A phenylalanine on a helix, its aromatic ring set among polar and charged neighbours, is the most distinctive residue of this site on a DUF4288 domain-containing protein from Desulfobulbales. The binder is a nanobody (VHH). All structures and outcomes here are predicted by a model, and none comes from an experiment.

Target sequence: MNSYYFRLEVEPQVENPVIAHVSRAVAHAWVLSADIDEARNVAFRFLKSDHWEVTEEKDAYLLTPERIDELKTEELSHYQAAQSEGIHVKFYYWHRSE

Starting nanobody: EVQLVESGGGLVKPGGSLRLSCAASGFTFSDYIMAWFRQAPGKEREFVSAITRGDFPLYARSVKGRFTISRDNAKNSLYLQMNSLRAEDTAVYYCAAVRIFEGIRSREDYDYWGQGTLVTVSS

This is the structural model for those sequences.
């Protein structure tokens, strides 16, 4: 099993409860999988199930030991959550103008 | 008032099965991600399983393949089918709900919690 990282631009679908105040987000996904294509499929299915549409894949790569050593405290905690749980996703939102 | 009420806990021998239920009220159930956490004596509350609004299940590695999470939005209910139970599964199991989250597995993100139901796996 390998650890993969994705940085994905997403937009809420109409069914998403955040639609009224979030215009888009970046989803960071840490995924345990045998290969990157299966990892991507898992991340996309998770996001679709939570009523997000993926609009752009900004980044996708294997987390090598060297990359893991470079993770900052917050990022390391997200990586560790995925290690125990198979997938972990963190959102950064852009809010609609008020 | 929001309520989450767990049931289905009990004493079971190793290798046995239990089905936990969580009845929810006081919020629009289908808008929430639902989760199970557990806490063994002397340990911190830990993630067990979650299910997204669109029925995507997530499992802790320790339970994957043995436990199955499901939800019934028409009945405002969450379930956990626990098979092949082991002594280390002994814990109080909590139902939890979150609508807007930054991390699905972090207990700090969850808005509402049940009182828990005890599961004891013993010879």
């Amino acid at each position: 099993m390998n650890s993969y990282y994705f940085r994905l631009e997403v937009e809420p679908q109409v069914e998403n409860p955040v639609i009224a105040h979030v215009s888009r987000a970046v989803a960071h996904a840490w995924v345990l999988s045998a290969d990157i294509d299966e990892a991507r499929n898992v991340a996309f299915r998770f996001l679709k199930s939570d009523h997000w549409e993926v609009t752009e894949e900004k980044d996708a790569y294997l987390l090598t030991p060297e990359r893991i050593d470079e993770l900052k405290t917050e990022e390391l905690s997200h990586y560790q959550a995925a290690q125990s749980e198979g997938i972990h996703v963190k959102f950064y939102y852009w809010h609609r103008s008020e | 008032e929001v309520q989450l009420v767990e049931s289905g806990g009990g004493l079971v021998k190793p290798g046995g099965s239990l089905r936990l239920s969580c009845a929810a009220s006081g919020f629009t159930f289908s808008d929430y991600i639902m989760a199970w956490f557990r806490q063994a004596p002397g340990k911190e509350r830990e993630f067990v399983s979650a299910i997204t609004r669109g029925d995507f299940p997530l499992y802790a590695r320790s339970v994957k393949g043995r436990f199955t999470i499901s939800r019934d939005n028409a009945k405002n209910s969450l379930y956990l089918q626990m098979n092949s139970l082991r002594a280390e599964d002994t814990a109080v199991y909590y139902c939890a709900a979150v609508r807007i989250f930054e991390g699905i597995r972090s207990r700090e993100d969850y808005d509402y919690w049940g009182q828990g139901t005890l599961v004891t796996v013993s010879s």

Numbering runs sequentially along each chain, without an antibody scheme. Every mutation is made in the binder, and each step is compared with the reference, the best design so far. The first reference is the starting nanobody, which has no reliable predicted placement on the target.

## Step 1: position 106

Ser106 to Tyr, in CDR3, is predicted to be very helpful. The binder now takes a defined pose, with Tyr106 hydrogen bonding to target His78 and His88 and resting against the latter. Tyrosine probably carries its hydroxyl to histidines that serine is too short to reach. This variant becomes the reference.

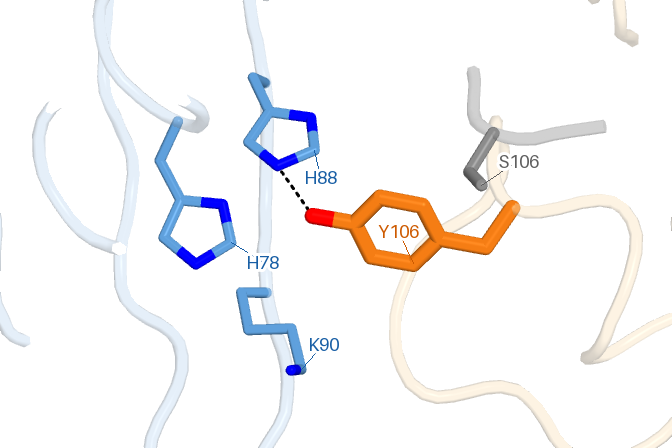
Ser106 to Tyr, with the old side chain in gray, the new one in orange, and target His78, His88 and Lys90 in blue. The close-ups each come from a single predicted structure, whose polar contacts are dashed; only those that persist from model to model count as bonds in the text.

## Step 2: position 105

Next door, Arg105 to Ile is predicted to be harmful, and the reference stands. Arginine lies against target Ala81, Glu85 and His88 and forms a salt bridge with Glu85. Isoleucine keeps only the packing on Glu85, and as a short hydrocarbon it cannot pair with the charge. Binder Tyr106 also loses its hydrogen bond to target His88, and binder Asp31 its contact with target Pro17.

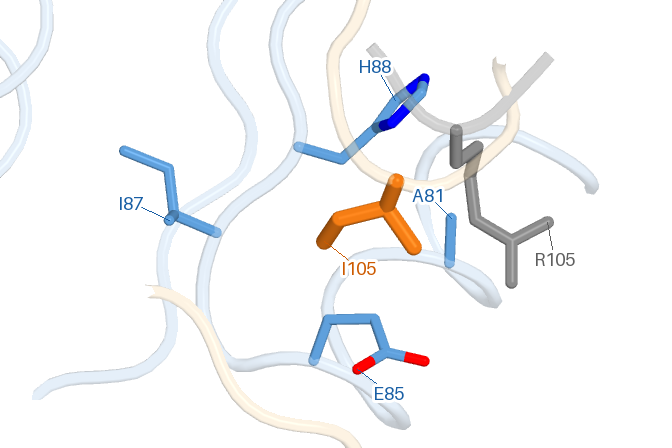
Arg105 to Ile, with target Ala81, Glu85, Ile87 and His88.

## Step 3: positions 53 and 99

Together, Arg53 to Met in CDR2 and Arg99 to Val in CDR3 are predicted to be very harmful. In the reference, Arg53 touches target Pro17 and His51 and forms a salt bridge with Asp50, while Arg99 touches target Pro17 and hydrogen bonds to its backbone. Neither new side chain can supply those polar interactions, and the variant cannot be placed reliably. The effects of the mutations cannot be separated, and both are dropped.

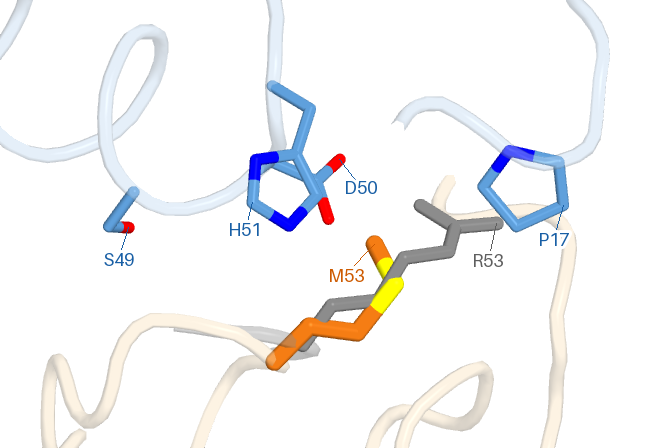
Arg53 to Met, with target Pro17, Ser49, Asp50 and His51.

## Step 4: position 56

The CDR2 mutation Phe56 to Gln is predicted to be very harmful and is set aside. The reference's ring lies along a target helix, against Arg45, Phe46 and Ser49. With glutamine, no dependable pose emerges. A flexible amide is probably a poor substitute for a broad, flat surface beside the target's phenylalanine.

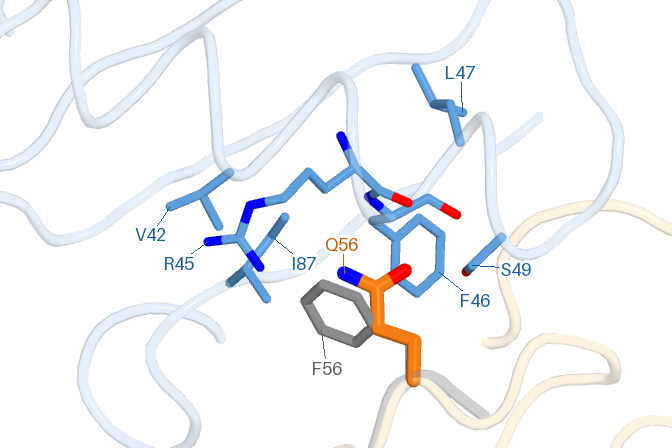
Phe56 to Gln, laid onto the earlier design's pose, with target Val42, Arg45, Phe46, Leu47, Ser49 and Ile87.

## Step 5: position 100

In CDR3, Ile100 to Leu is predicted to be very helpful and gives a new reference. Isoleucine contacts target Val18 and Tyr93, and leucine keeps these while adding Val22. The side chains are the same size, but leucine branches farther from the backbone, which may fit this hydrophobic patch more closely.

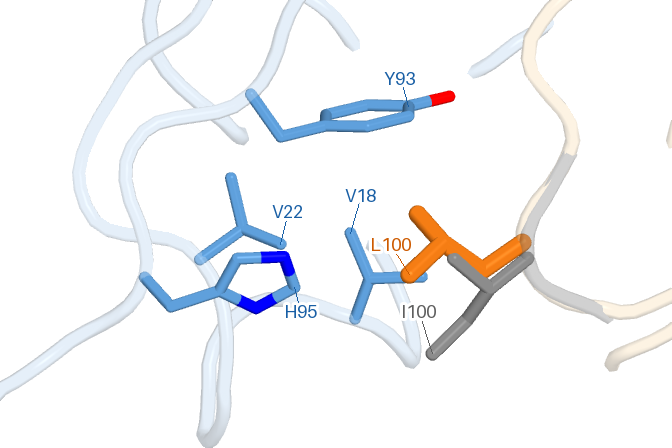
Ile100 to Leu, with target Val18, Val22, Tyr93 and His95.

## Step 6: position 52

Changing Thr52 to Ser in CDR2 is predicted to be very harmful. Either residue hydrogen bonds to target Ser49, but only threonine touches target Phe46. Its methyl group therefore seems to provide important packing, for which a new contact between binder Ile33 and target Asp50 does not compensate. Threonine stays.

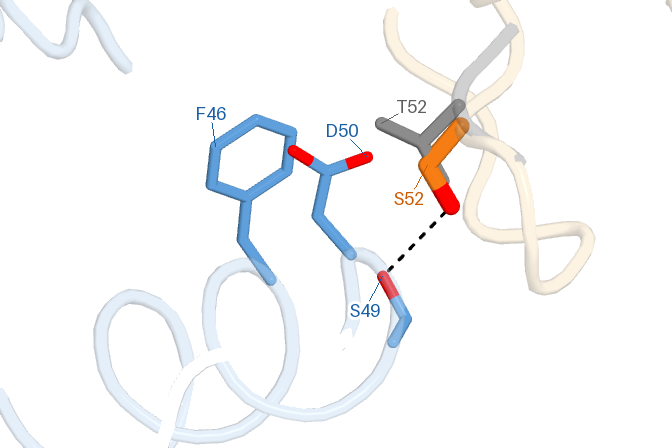
Thr52 to Ser, with target Phe46, Ser49 and Asp50.

## Step 7: position 56

Phe56 to Val is predicted to be very harmful, leaving the reference unchanged. The ring currently leans on target Arg45 and Phe46, whereas the valine variant has no settled placement. Since a small hydrophobic residue fails as glutamine does, this spot appears to need the reach and shape of a ring.

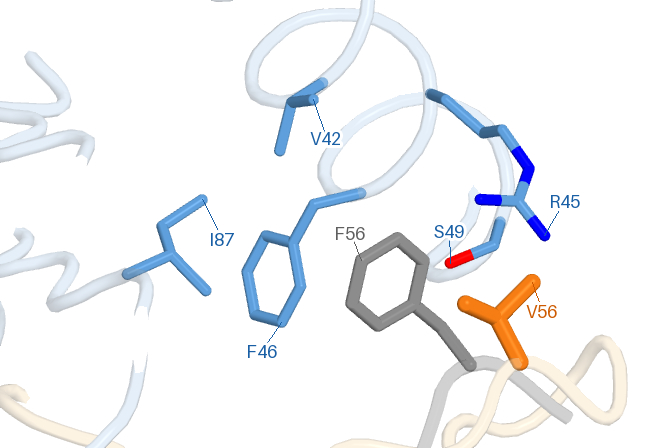
Phe56 to Val, with target Val42, Arg45, Phe46, Ser49 and Ile87.

## Step 8: position 100

The prediction for Leu100 to Tyr is that it is very harmful. Tyrosine retains leucine's contacts with target Val18 and Val22 but loses Tyr93. A long, rigid ring may be unable to nestle among these residues, again suggesting that the patch is sensitive to shape. The reference keeps leucine.

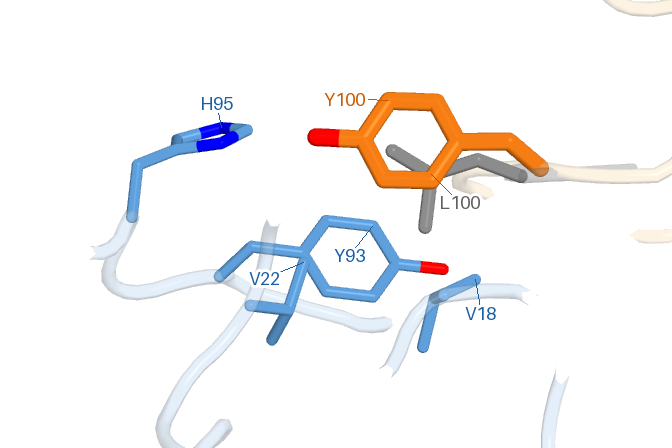
Leu100 to Tyr, with target Val18, Val22, Tyr93 and His95.

## Step 9: positions 53 and 101

This step pairs Arg53 to Ser with Phe101 to Gly in CDR3, a combination predicted to be very harmful. Serine cannot reproduce the arginine's salt bridge to target Asp50. Phe101 packs against target Phe91, and its backbone hydrogen bonds to target Tyr93; glycine removes the ring and may loosen the loop. The pose becomes uncertain, and either mutation or both could be responsible. Neither is kept.

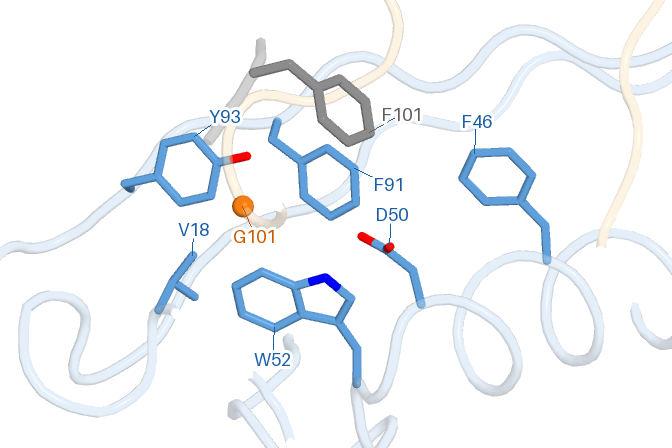
Phe101 to Gly, laid onto the earlier design's pose, with target Val18, Phe46, Asp50, Trp52, Phe91 and Tyr93.

## Step 10: positions 56 and 105

Phe56 to Tyr combined with Arg105 to Gln is predicted to be very harmful, so the reference holds. Tyr56 preserves the contacts with target Arg45 and Phe46 and adds Ser49. Gln105 touches and hydrogen bonds to target Glu85 and His88 and bonds to the backbone of Ile87, but gives up Ala81 and the salt bridge. Binder Arg99 also gains a hydrogen bond to the backbone of target Pro17. The lost charge pair may outweigh these new bonds, although this step isolates neither mutation.

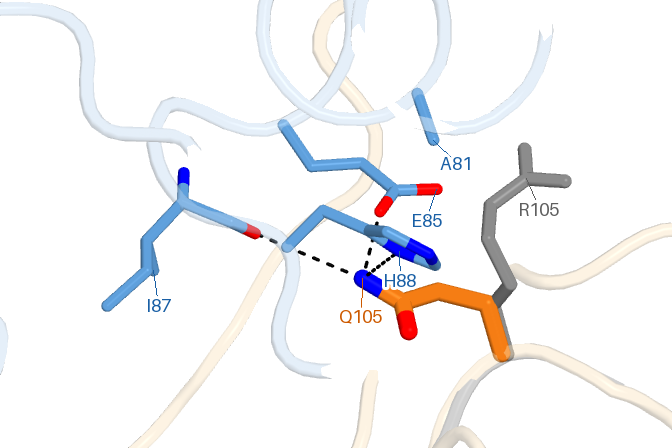
Arg105 to Gln, with target Ala81, Glu85, Ile87 and His88.

## Step 11: position 53

On its own, Arg53 to His is predicted to be very harmful and is discarded. Where arginine spans target Pro17, Asp50 and His51, histidine leaves the binder without a trustworthy pose. It is shorter and mostly uncharged at neutral pH, so it probably cannot maintain the salt bridge. That reading also fits the paired mutations that put methionine or serine here.

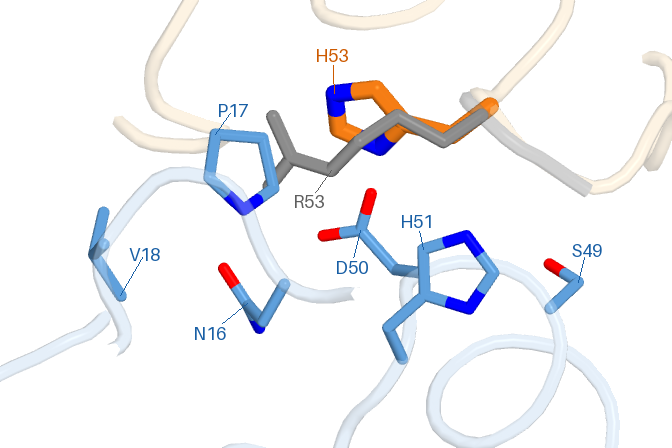
Arg53 to His, with target Asn16, Pro17, Val18, Ser49, Asp50 and His51.

## Step 12: position 59

Tyr59 to Trp, in CDR2, is predicted to be harmful. Both rings only graze target Ser84 and Glu85, so the contacts do not explain the result. Tyrosine remains in the reference.

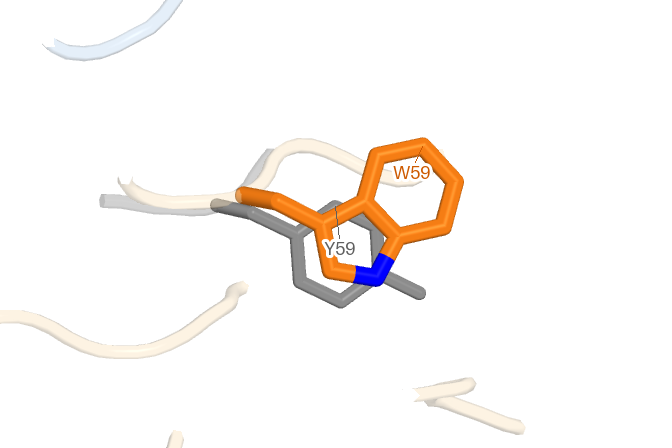
Tyr59 to Trp, with no target residue close enough to be drawn.

## Step 13: position 99

Mutating Arg99 to Ile is predicted to be helpful, and the variant takes over as the reference. By now the arginine only brushes target Pro17, Val18 and His21. Isoleucine sits against Pro17, and binder Phe101 gains a contact with target Asp50. A compact nonpolar side chain may suit the proline ring better than a loosely held charge does.

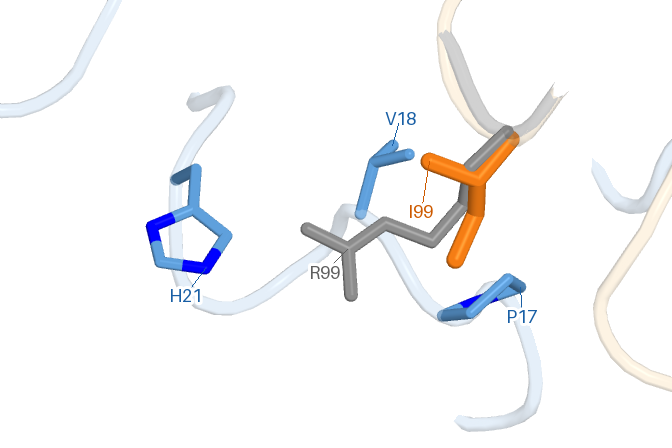
Arg99 to Ile, with target Pro17, Val18 and His21.

## Step 14: position 106

Tyr106 to Leu is predicted to be very harmful. Tyrosine hydrogen bonds to target His78 and His88 and lies against His88 and Lys90, while leucine makes no lasting contact. Binder Arg61 also loses its hydrogen bond to the backbone of target Gln83, and binder Phe101 parts from target Asp50. Taken with the original serine, this suggests a need for both reach and a polar tip. Tyrosine is retained.

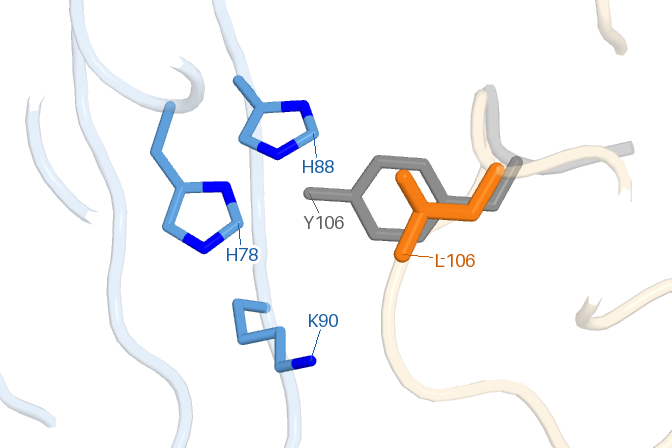
Tyr106 to Leu, with target His78, His88 and Lys90.

## Step 15: position 105

A harmful effect is predicted for Arg105 to Gly, and arginine stays. Glycine scarcely reaches target Glu85, so the salt bridge and surrounding packing disappear. Binder Tyr106 trades packing on target Lys90 for His78, and the links from binder Arg61 to target Gln83 and binder Phe101 to target Asp50 are lost. A long, positive side chain again seems the best partner for the glutamate.

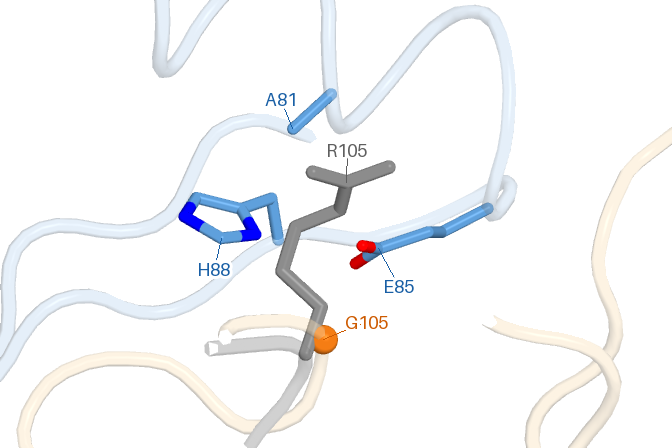
Arg105 to Gly, with target Ala81, Glu85 and His88.

## Step 16: positions 56 and 101

Made together, Phe56 to Tyr and Phe101 to Tyr are predicted to be helpful, and both enter the reference. Tyr56 keeps the contacts with target Arg45, Phe46 and Ser49. Tyr101 keeps the packing on target Asp50 and Phe91 and its backbone bond to Tyr93, and adds a hydrogen bond to Asp50. The backbone of binder Arg61 also gains a hydrogen bond to target Ser84.

A hydroxyl donating to the aspartate is a plausible source of the gain, but neither mutation is tested alone. Tyr56 is at least tolerated here, which makes Gln105 the likelier problem in step 10.

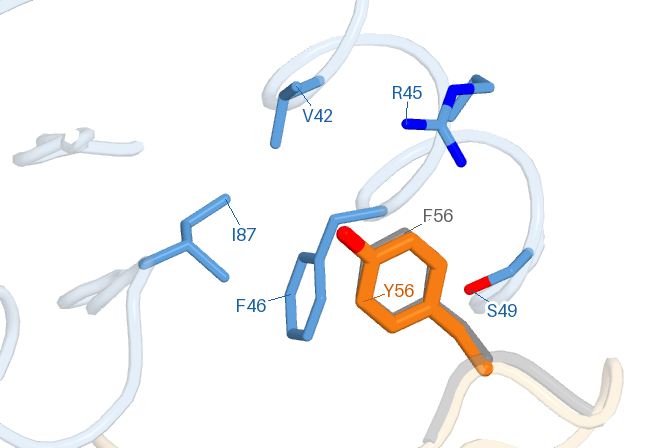
Phe56 to Tyr, with target Val42, Arg45, Phe46, Ser49 and Ile87.

## The resulting design

The best design overall carries Phe56 to Tyr, Arg99 to Ile, Ile100 to Leu, Phe101 to Tyr and Ser106 to Tyr. It ranks far above the start and has a confidently predicted interface.

Final nanobody: EVQLVESGGGLVKPGGSLRLSCAASGFTFSDYIMAWFRQAPGKEREFVSAITRGDYPLYARSVKGRFTISRDNAKNSLYLQMNSLRAEDTAVYYCAAVILYEGIRYREDYDYWGQGTLVTVSS

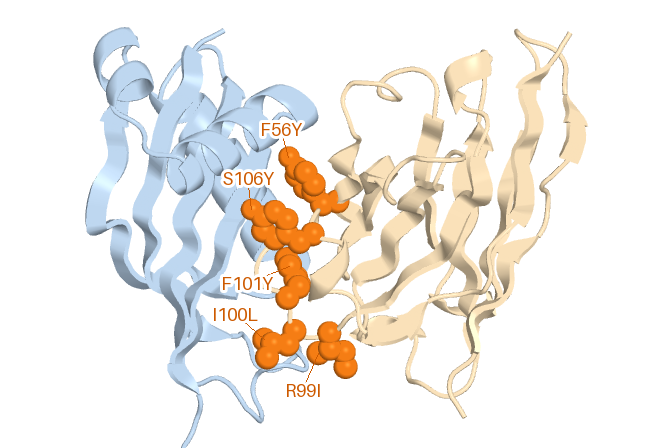
The whole final complex, with the target in pale blue, the binder in pale orange and the side chains that differ from the start as orange spheres.

Along the helix bearing target Phe46, the predictions favor an aromatic ring at binder position 56, threonine at 52 for both packing and hydrogen bonding, and arginine at 53 to pair with target Asp50. In CDR3 they favor isoleucine at 99 against target Pro17, leucine at 100 in the hydrophobic patch, and an aromatic residue at 101, possibly best as tyrosine. Arginine at 105 suits target Glu85, and tyrosine at 106 suits target His78 and His88.

Other modelled contacts go untested. Binder Glu102 forms a salt bridge with target Lys90 and a backbone bond with Phe91, binder Gly54 bonds to the backbone of target Ser49, and binder Leu58 and Ile104 touch target Phe46. From the binder's framework, Phe47 and Arg61 meet the target stretch from Gln83 to Glu85.

The predictions argue against giving up the arginines at binder positions 53 and 105, replacing the rings at 56 or 106 with smaller side chains, trimming 52 to serine, or putting tyrosine at 100 or tryptophan at 59. They favor side chains matched closely in shape and charge, down to the placement of a methyl group.